# Minibinder variants against a bacterial Ohr subfamily peroxiredoxin

The target is an Ohr subfamily peroxiredoxin from bacteria.

Target sequence: MGGPGGEGTNPEQLFAAGYSACFDSALNLVARQKRIKIEGSEVTATVSFGKTEDGGFGIAVVLSVHVKGVDYETAVSLAEGAHAACPYSRATRGNIAVDINVIKKHSIGGGY

Starting binder sequence: LLNHTGTFTFSNKHRRIVELVFDAMMRVVDEVGVEGLSPSEMIRLLKEMSRIAGEIMAREMAQ

However plausible they look, all structures and binding effects here are computed predictions, not measurements.

## The strand, its loop and the second helix

The first mutant is F10M+M42L. In the binder's strand, Phe10 rests on target Ser20 and Ala21 and pairs its backbone with target Val43; in the second helix, Met42 touches target Thr92, Asn95 and Ile96. The score is essentially unchanged, and the starting design remains the baseline. Met10 reproduces the ring's contacts, while Leu42 reaches only target Asn95.

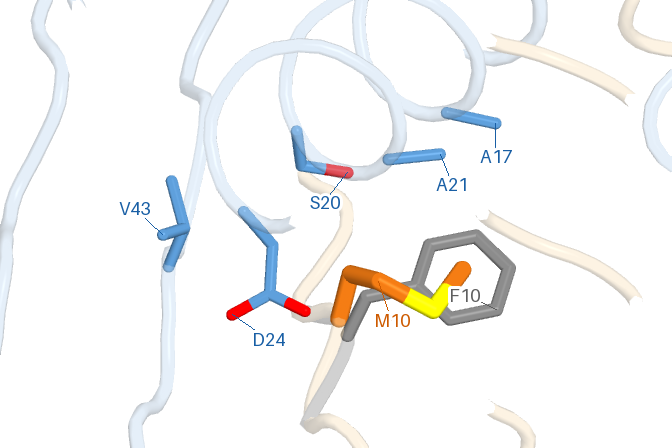
F10M beside target Ser20, Ala21 and Val43, with the old side chain gray, the new one orange and target residues blue. Here and below, any dashes link polar atoms that lie close in one sampled model; only those that persist from model to model count as bonds in the text.

F10M+N12S repeats the strand edit and replaces loop residue Asn12, whose backbone pairs with target Ser41. The modelled interface improves, and both edits enter the baseline. Ser12 keeps the pairing and adds hydrogen bonds with target Asp24 and Ser41, while binder Phe22 gains target Leu29 and binder Leu46 gains target Tyr88. The binder may sit more snugly, though neither edit is tested alone.

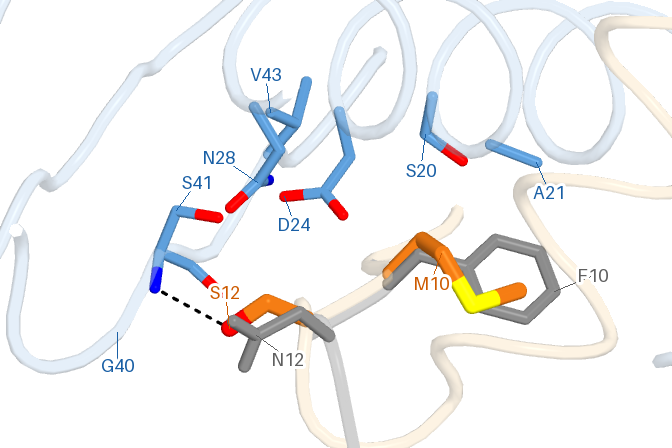
F10M+N12S with target Ser20, Ala21, Asp24 and Ser41.

I43V+L45F alters the second helix, where Ile43 and Leu45 only graze target Ile59 and Ala91, respectively. The calculation strongly disfavors the pair and yields no reliable bound structure. Such light contacts do not explain so large a loss.

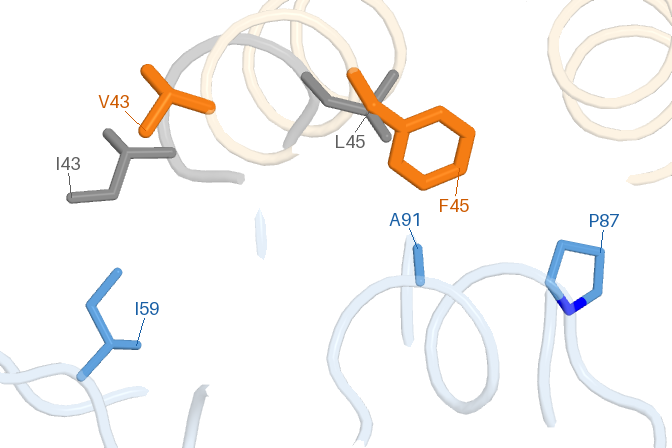
I43V+L45F near target Ile59, Pro87 and Ala91.

S11R+S12N+S50L replaces three binder serines: Ser11 lies against target Glu42, Ser12 bonds to target Asp24 and Ser41, and second-helix Ser50 touches target Leu14 and hydrogen-bonds to target Tyr88. This mutant is far inferior by the score, and its placement is uncertain. Leucine has no hydroxyl to offer the tyrosine, a possible cause that cannot be separated from the other edits.

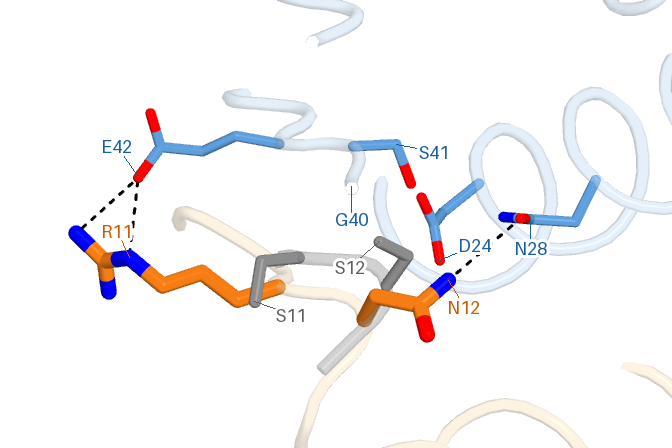
S11R+S12N with target Asp24, Ser41 and Glu42.

K47F replaces a second-helix lysine that has no lasting contact with the target. The predicted effect is positive, and the edit is carried forward. Phe47 settles against target Pro11 and Phe49, and binder Ser50 picks up target Phe15. The ring probably covers a nonpolar patch that suits a flexible, charged chain poorly.

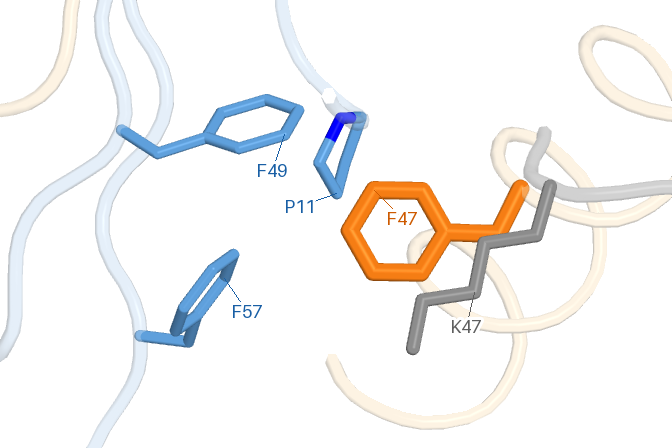
K47F with target Pro11, Phe49 and Phe57.

S12D returns to the loop serine bonded to target Asp24 and Ser41. The calculation shows no clear preference, so serine stays. Asp12 retains the backbone pairing with target Ser41 and touches target Gly40 but loses the other hydrogen bonds, suggesting that those are dispensable.

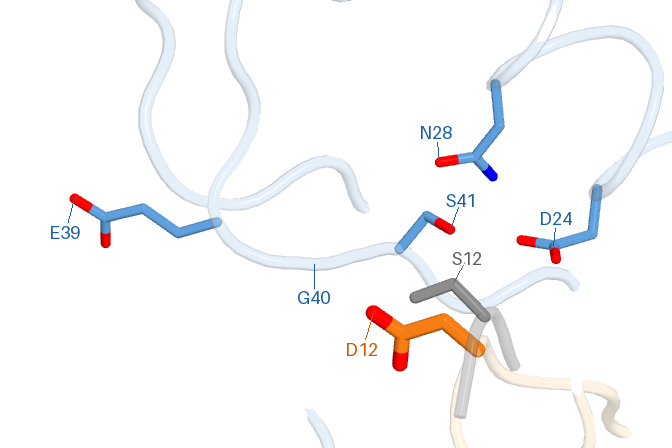
S12D near target Asp24, Gly40 and Ser41.

F8M+I43F edits both the strand, where Phe8 covers target Pro4, Ala16 and Ala17, and the second helix, where Ile43 now meets target Phe57 and Ile59. The modelled interface deteriorates sharply, leaving no trustworthy docking arrangement. Losing a well-fitted ring at position 8 or crowding position 43 could each be responsible.

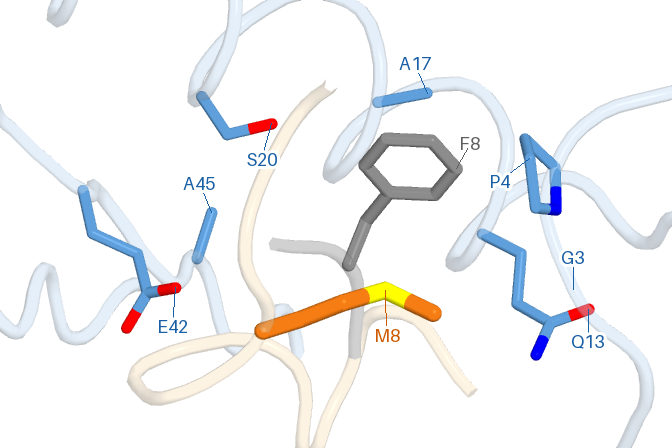
F8M, overlaid on the baseline pose, with target Pro4, Ala17 and Ala45.

S11N changes the strand serine lying against target Glu42. The predicted effect is neutral, and the edit is not kept. Asn11 makes the same contact, and binder Thr7 gains a backbone hydrogen bond with target Gln13. Either small polar residue seems adequate here.

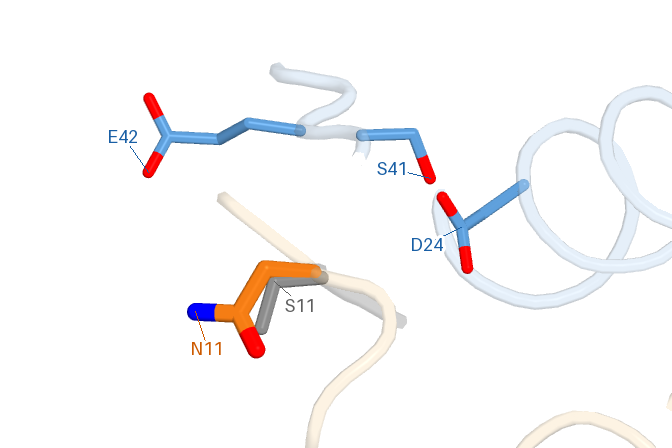
S11N beside target Ser41 and Glu42.

## The helices and their connecting loop

M49R puts a charge in the second helix, where Met49 leans on target Pro87 and Tyr88. The result is strongly disfavored by the calculation, with no dependable complex. Burying arginine against these rings would probably cost it hydration without supplying a charged partner.

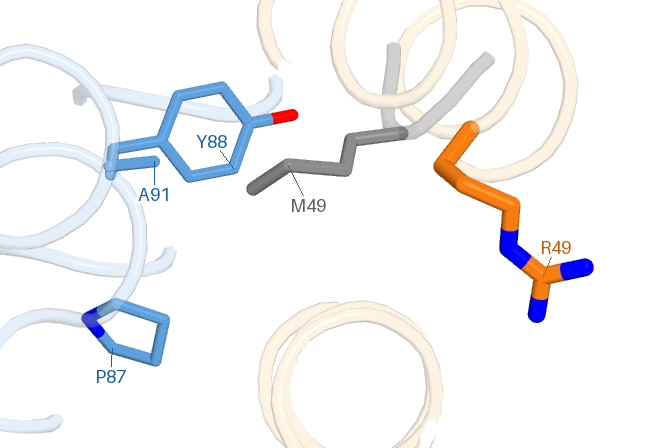
M49R with target Pro87, Tyr88 and Ala91.

L37T shortens a leucine in the loop between the helices that only brushes target Asn95. The predicted effect is strongly negative, and the binder cannot be placed with confidence. Target contacts do not account for this; leucine may instead support the binder's own fold.

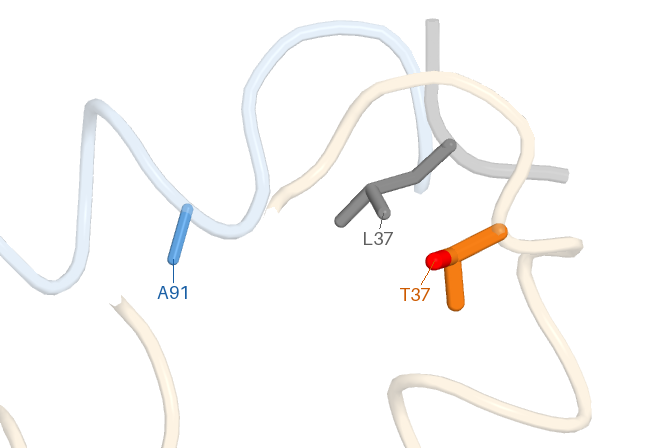
L37T near target Ala91.

V34M lengthens a residue in the same loop that sits on target Ala91. It is inferior by the score. Met34 still touches that alanine, but binder Asp30 loses its salt bridge to target Arg90, and binder Met42 leaves target Ile96. The longer chain may nudge this end of the binder out of position.

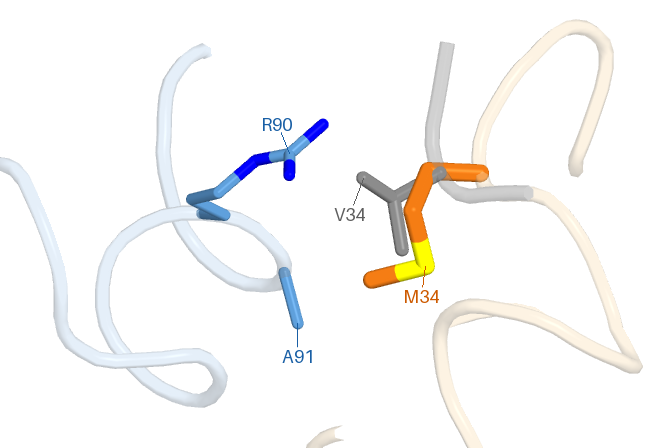
V34M with target Arg90 and Ala91.

F22I removes a first-helix ring nestled among target Cys22, Ser25, Ala26, Leu29 and Pro87. The modelled interface deteriorates greatly, and no convincing binding mode remains. Shorter, branched isoleucine presumably cannot span this broad surface.

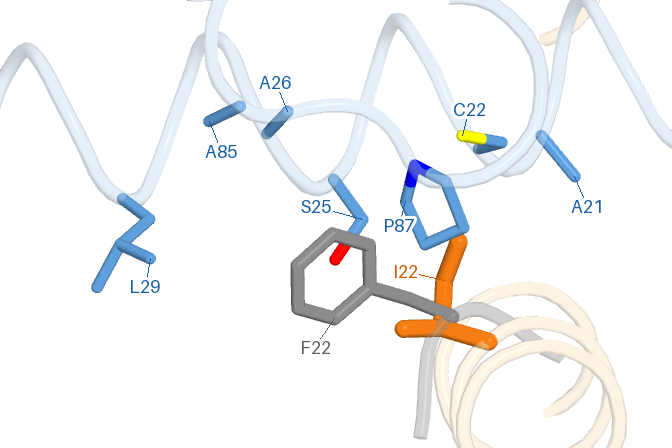
F22I among target Cys22, Ser25, Ala26, Leu29 and Pro87.

## Around the target helix bearing Ala17 and Ala21

F8R+M10A+G54S changes strand residues Phe8, on target Pro4, Ala16 and Ala17, and Met10, on target Ser20 and Ala21, along with second-helix Gly54, which skims target Leu14. By the score it is far inferior, and its bound geometry is unresolved. Stripping nonpolar cover from the target helix is a likely cause, although no single edit can be blamed.

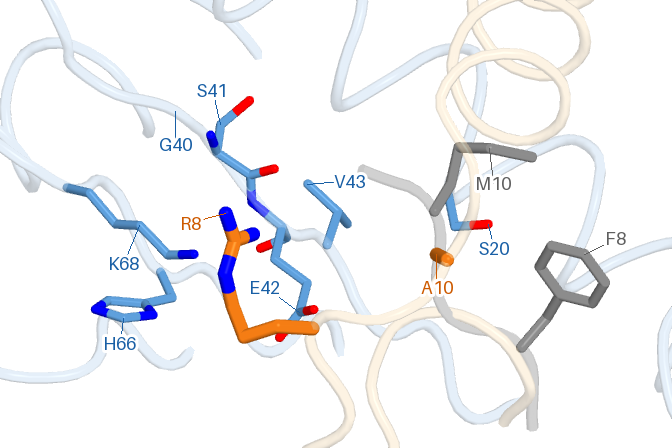
F8R+M10A, overlaid on the baseline pose, with target Ser20, Glu42 and Val43.

V18N makes a first-helix position polar where valine contacts target Ala21 and Ser25. The calculation strongly favors it, and it becomes the baseline. Asn18 stays against target Ala21 and hydrogen-bonds to target Asp24, probably giving that carboxylate a partner valine cannot provide. Elsewhere, binder Thr7 gains a backbone hydrogen bond with target Gln13, and binder Met49 loses target Pro87.

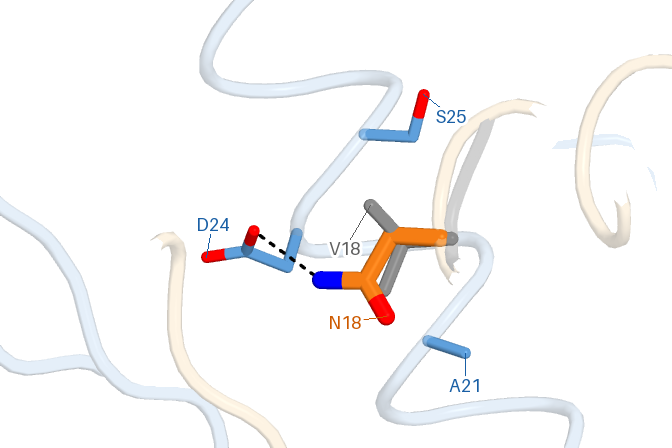
V18N with target Ala21, Asp24 and Ser25.

## The edges of the interface

In L37M+M42R+G54N, loop residue Leu37 starts without a stable target contact, while second-helix Met42 lies on target Asn95 and Ile96 and Gly54 lightly touches target Pro4 and Leu14. The mutant is superior by the score, and all three edits are kept. Met37 remains without a steady partner, but Arg42 and Asn54 hydrogen-bond to the backbones of target Arg93 and Leu14, respectively. Salt bridges form from binder Glu19 to target Arg32 and from binder Glu35 to target Arg90, while binder Met26 leaves target Pro87. The added polar contacts may explain the gain, which belongs to the edits as a set.

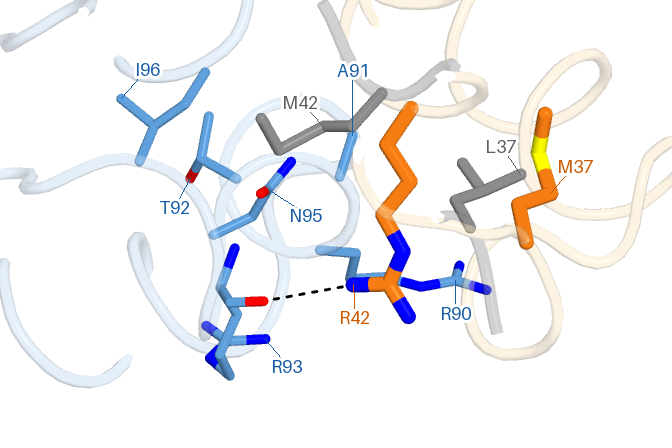
L37M+M42R near target Arg93, Asn95 and Ile96.

E19L replaces the first-helix glutamate paired with target Arg32. The modelled interface holds about level, and the baseline keeps Glu19. Leu19 makes only glancing contact with target Ser25, and binder Met26 regains target Pro87. Either the salt bridge adds little or the recovered packing offsets its loss.

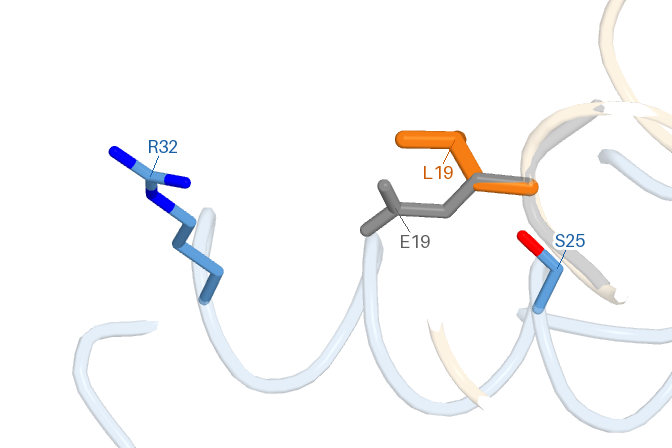
E19L with target Ser25 and Arg32.

L2S+N54G changes Leu2, near the binder's N-terminus and loosely against target Phe49, Gly50 and Lys51, and removes the Asn54 side chain bonded to target Leu14. The score hardly moves, so the baseline stands. Ser2 and Gly54 just reach target Met1 and Leu14, respectively, and binder Thr7 loses a hydrogen bond to target Ala45. The Asn54 bond therefore seems unnecessary, unless L2S compensates.

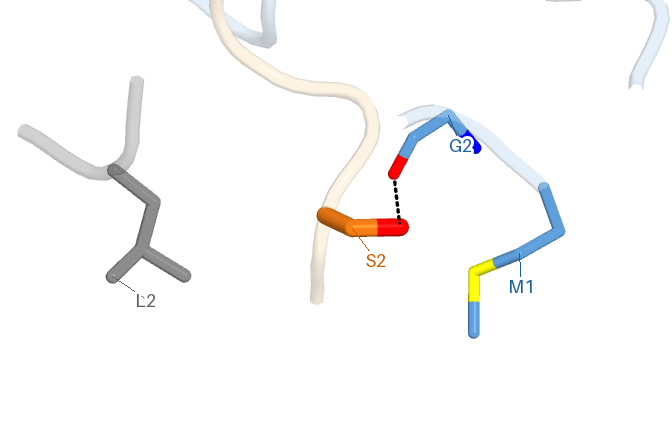
L2S, with the baseline binder overlaid on the new pose, near target Met1 and Gly2.

## The whole interface

The best design overall carries F10M+N12S+V18N+L37M+M42R+K47F+G54N. It is far superior to the start by the score, and its interface is confidently predicted.

Final binder sequence: LLNHTGTFTMSSKHRRINELVFDAMMRVVDEVGVEGMSPSERIRLLFEMSRIANEIMAREMAQ

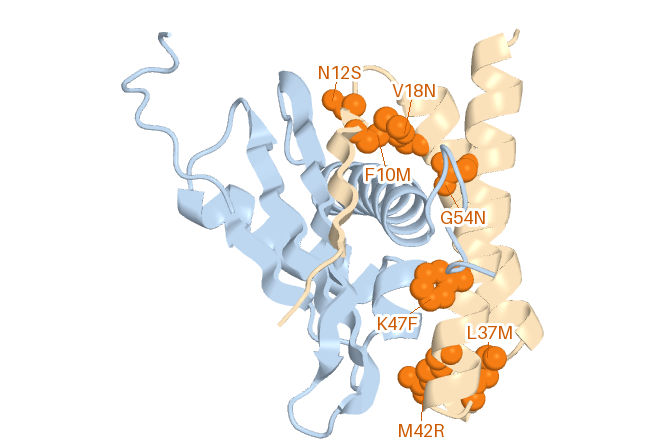
The final complex, with the target pale blue, the binder pale orange and side chains that differ from the start as orange spheres.

The predictions favor a binder whose backbone at positions 4, 6, 8, 10 and 12 pairs along the target strand from Phe49 to Ser41. Binder positions 8 and 10 should present sizeable nonpolar side chains to the adjoining target helix, with phenylalanine at 8 and methionine or phenylalanine at 10. Small polar residues suit positions 11 and 12.

On the binder's helices, the calculations favor an aromatic Phe22 spanning the surface around target Cys22, Phe47 against target Pro11 and Phe49, and nonpolar Met25, Leu46 and Met49 around target Tyr88. Polar side chains fit where they find a partner, most clearly binder Asn18 at target Asp24. Binder Ser50 and Arg42 also form hydrogen bonds, though their individual worth is untested.

The predictions argue against losing the ring at binder position 22, placing arginine at 49, lengthening Val34 to methionine or putting threonine at 37. Positions 43 and 45 also deserve caution, since even residues with little target contact may be needed to hold the modelled complex together.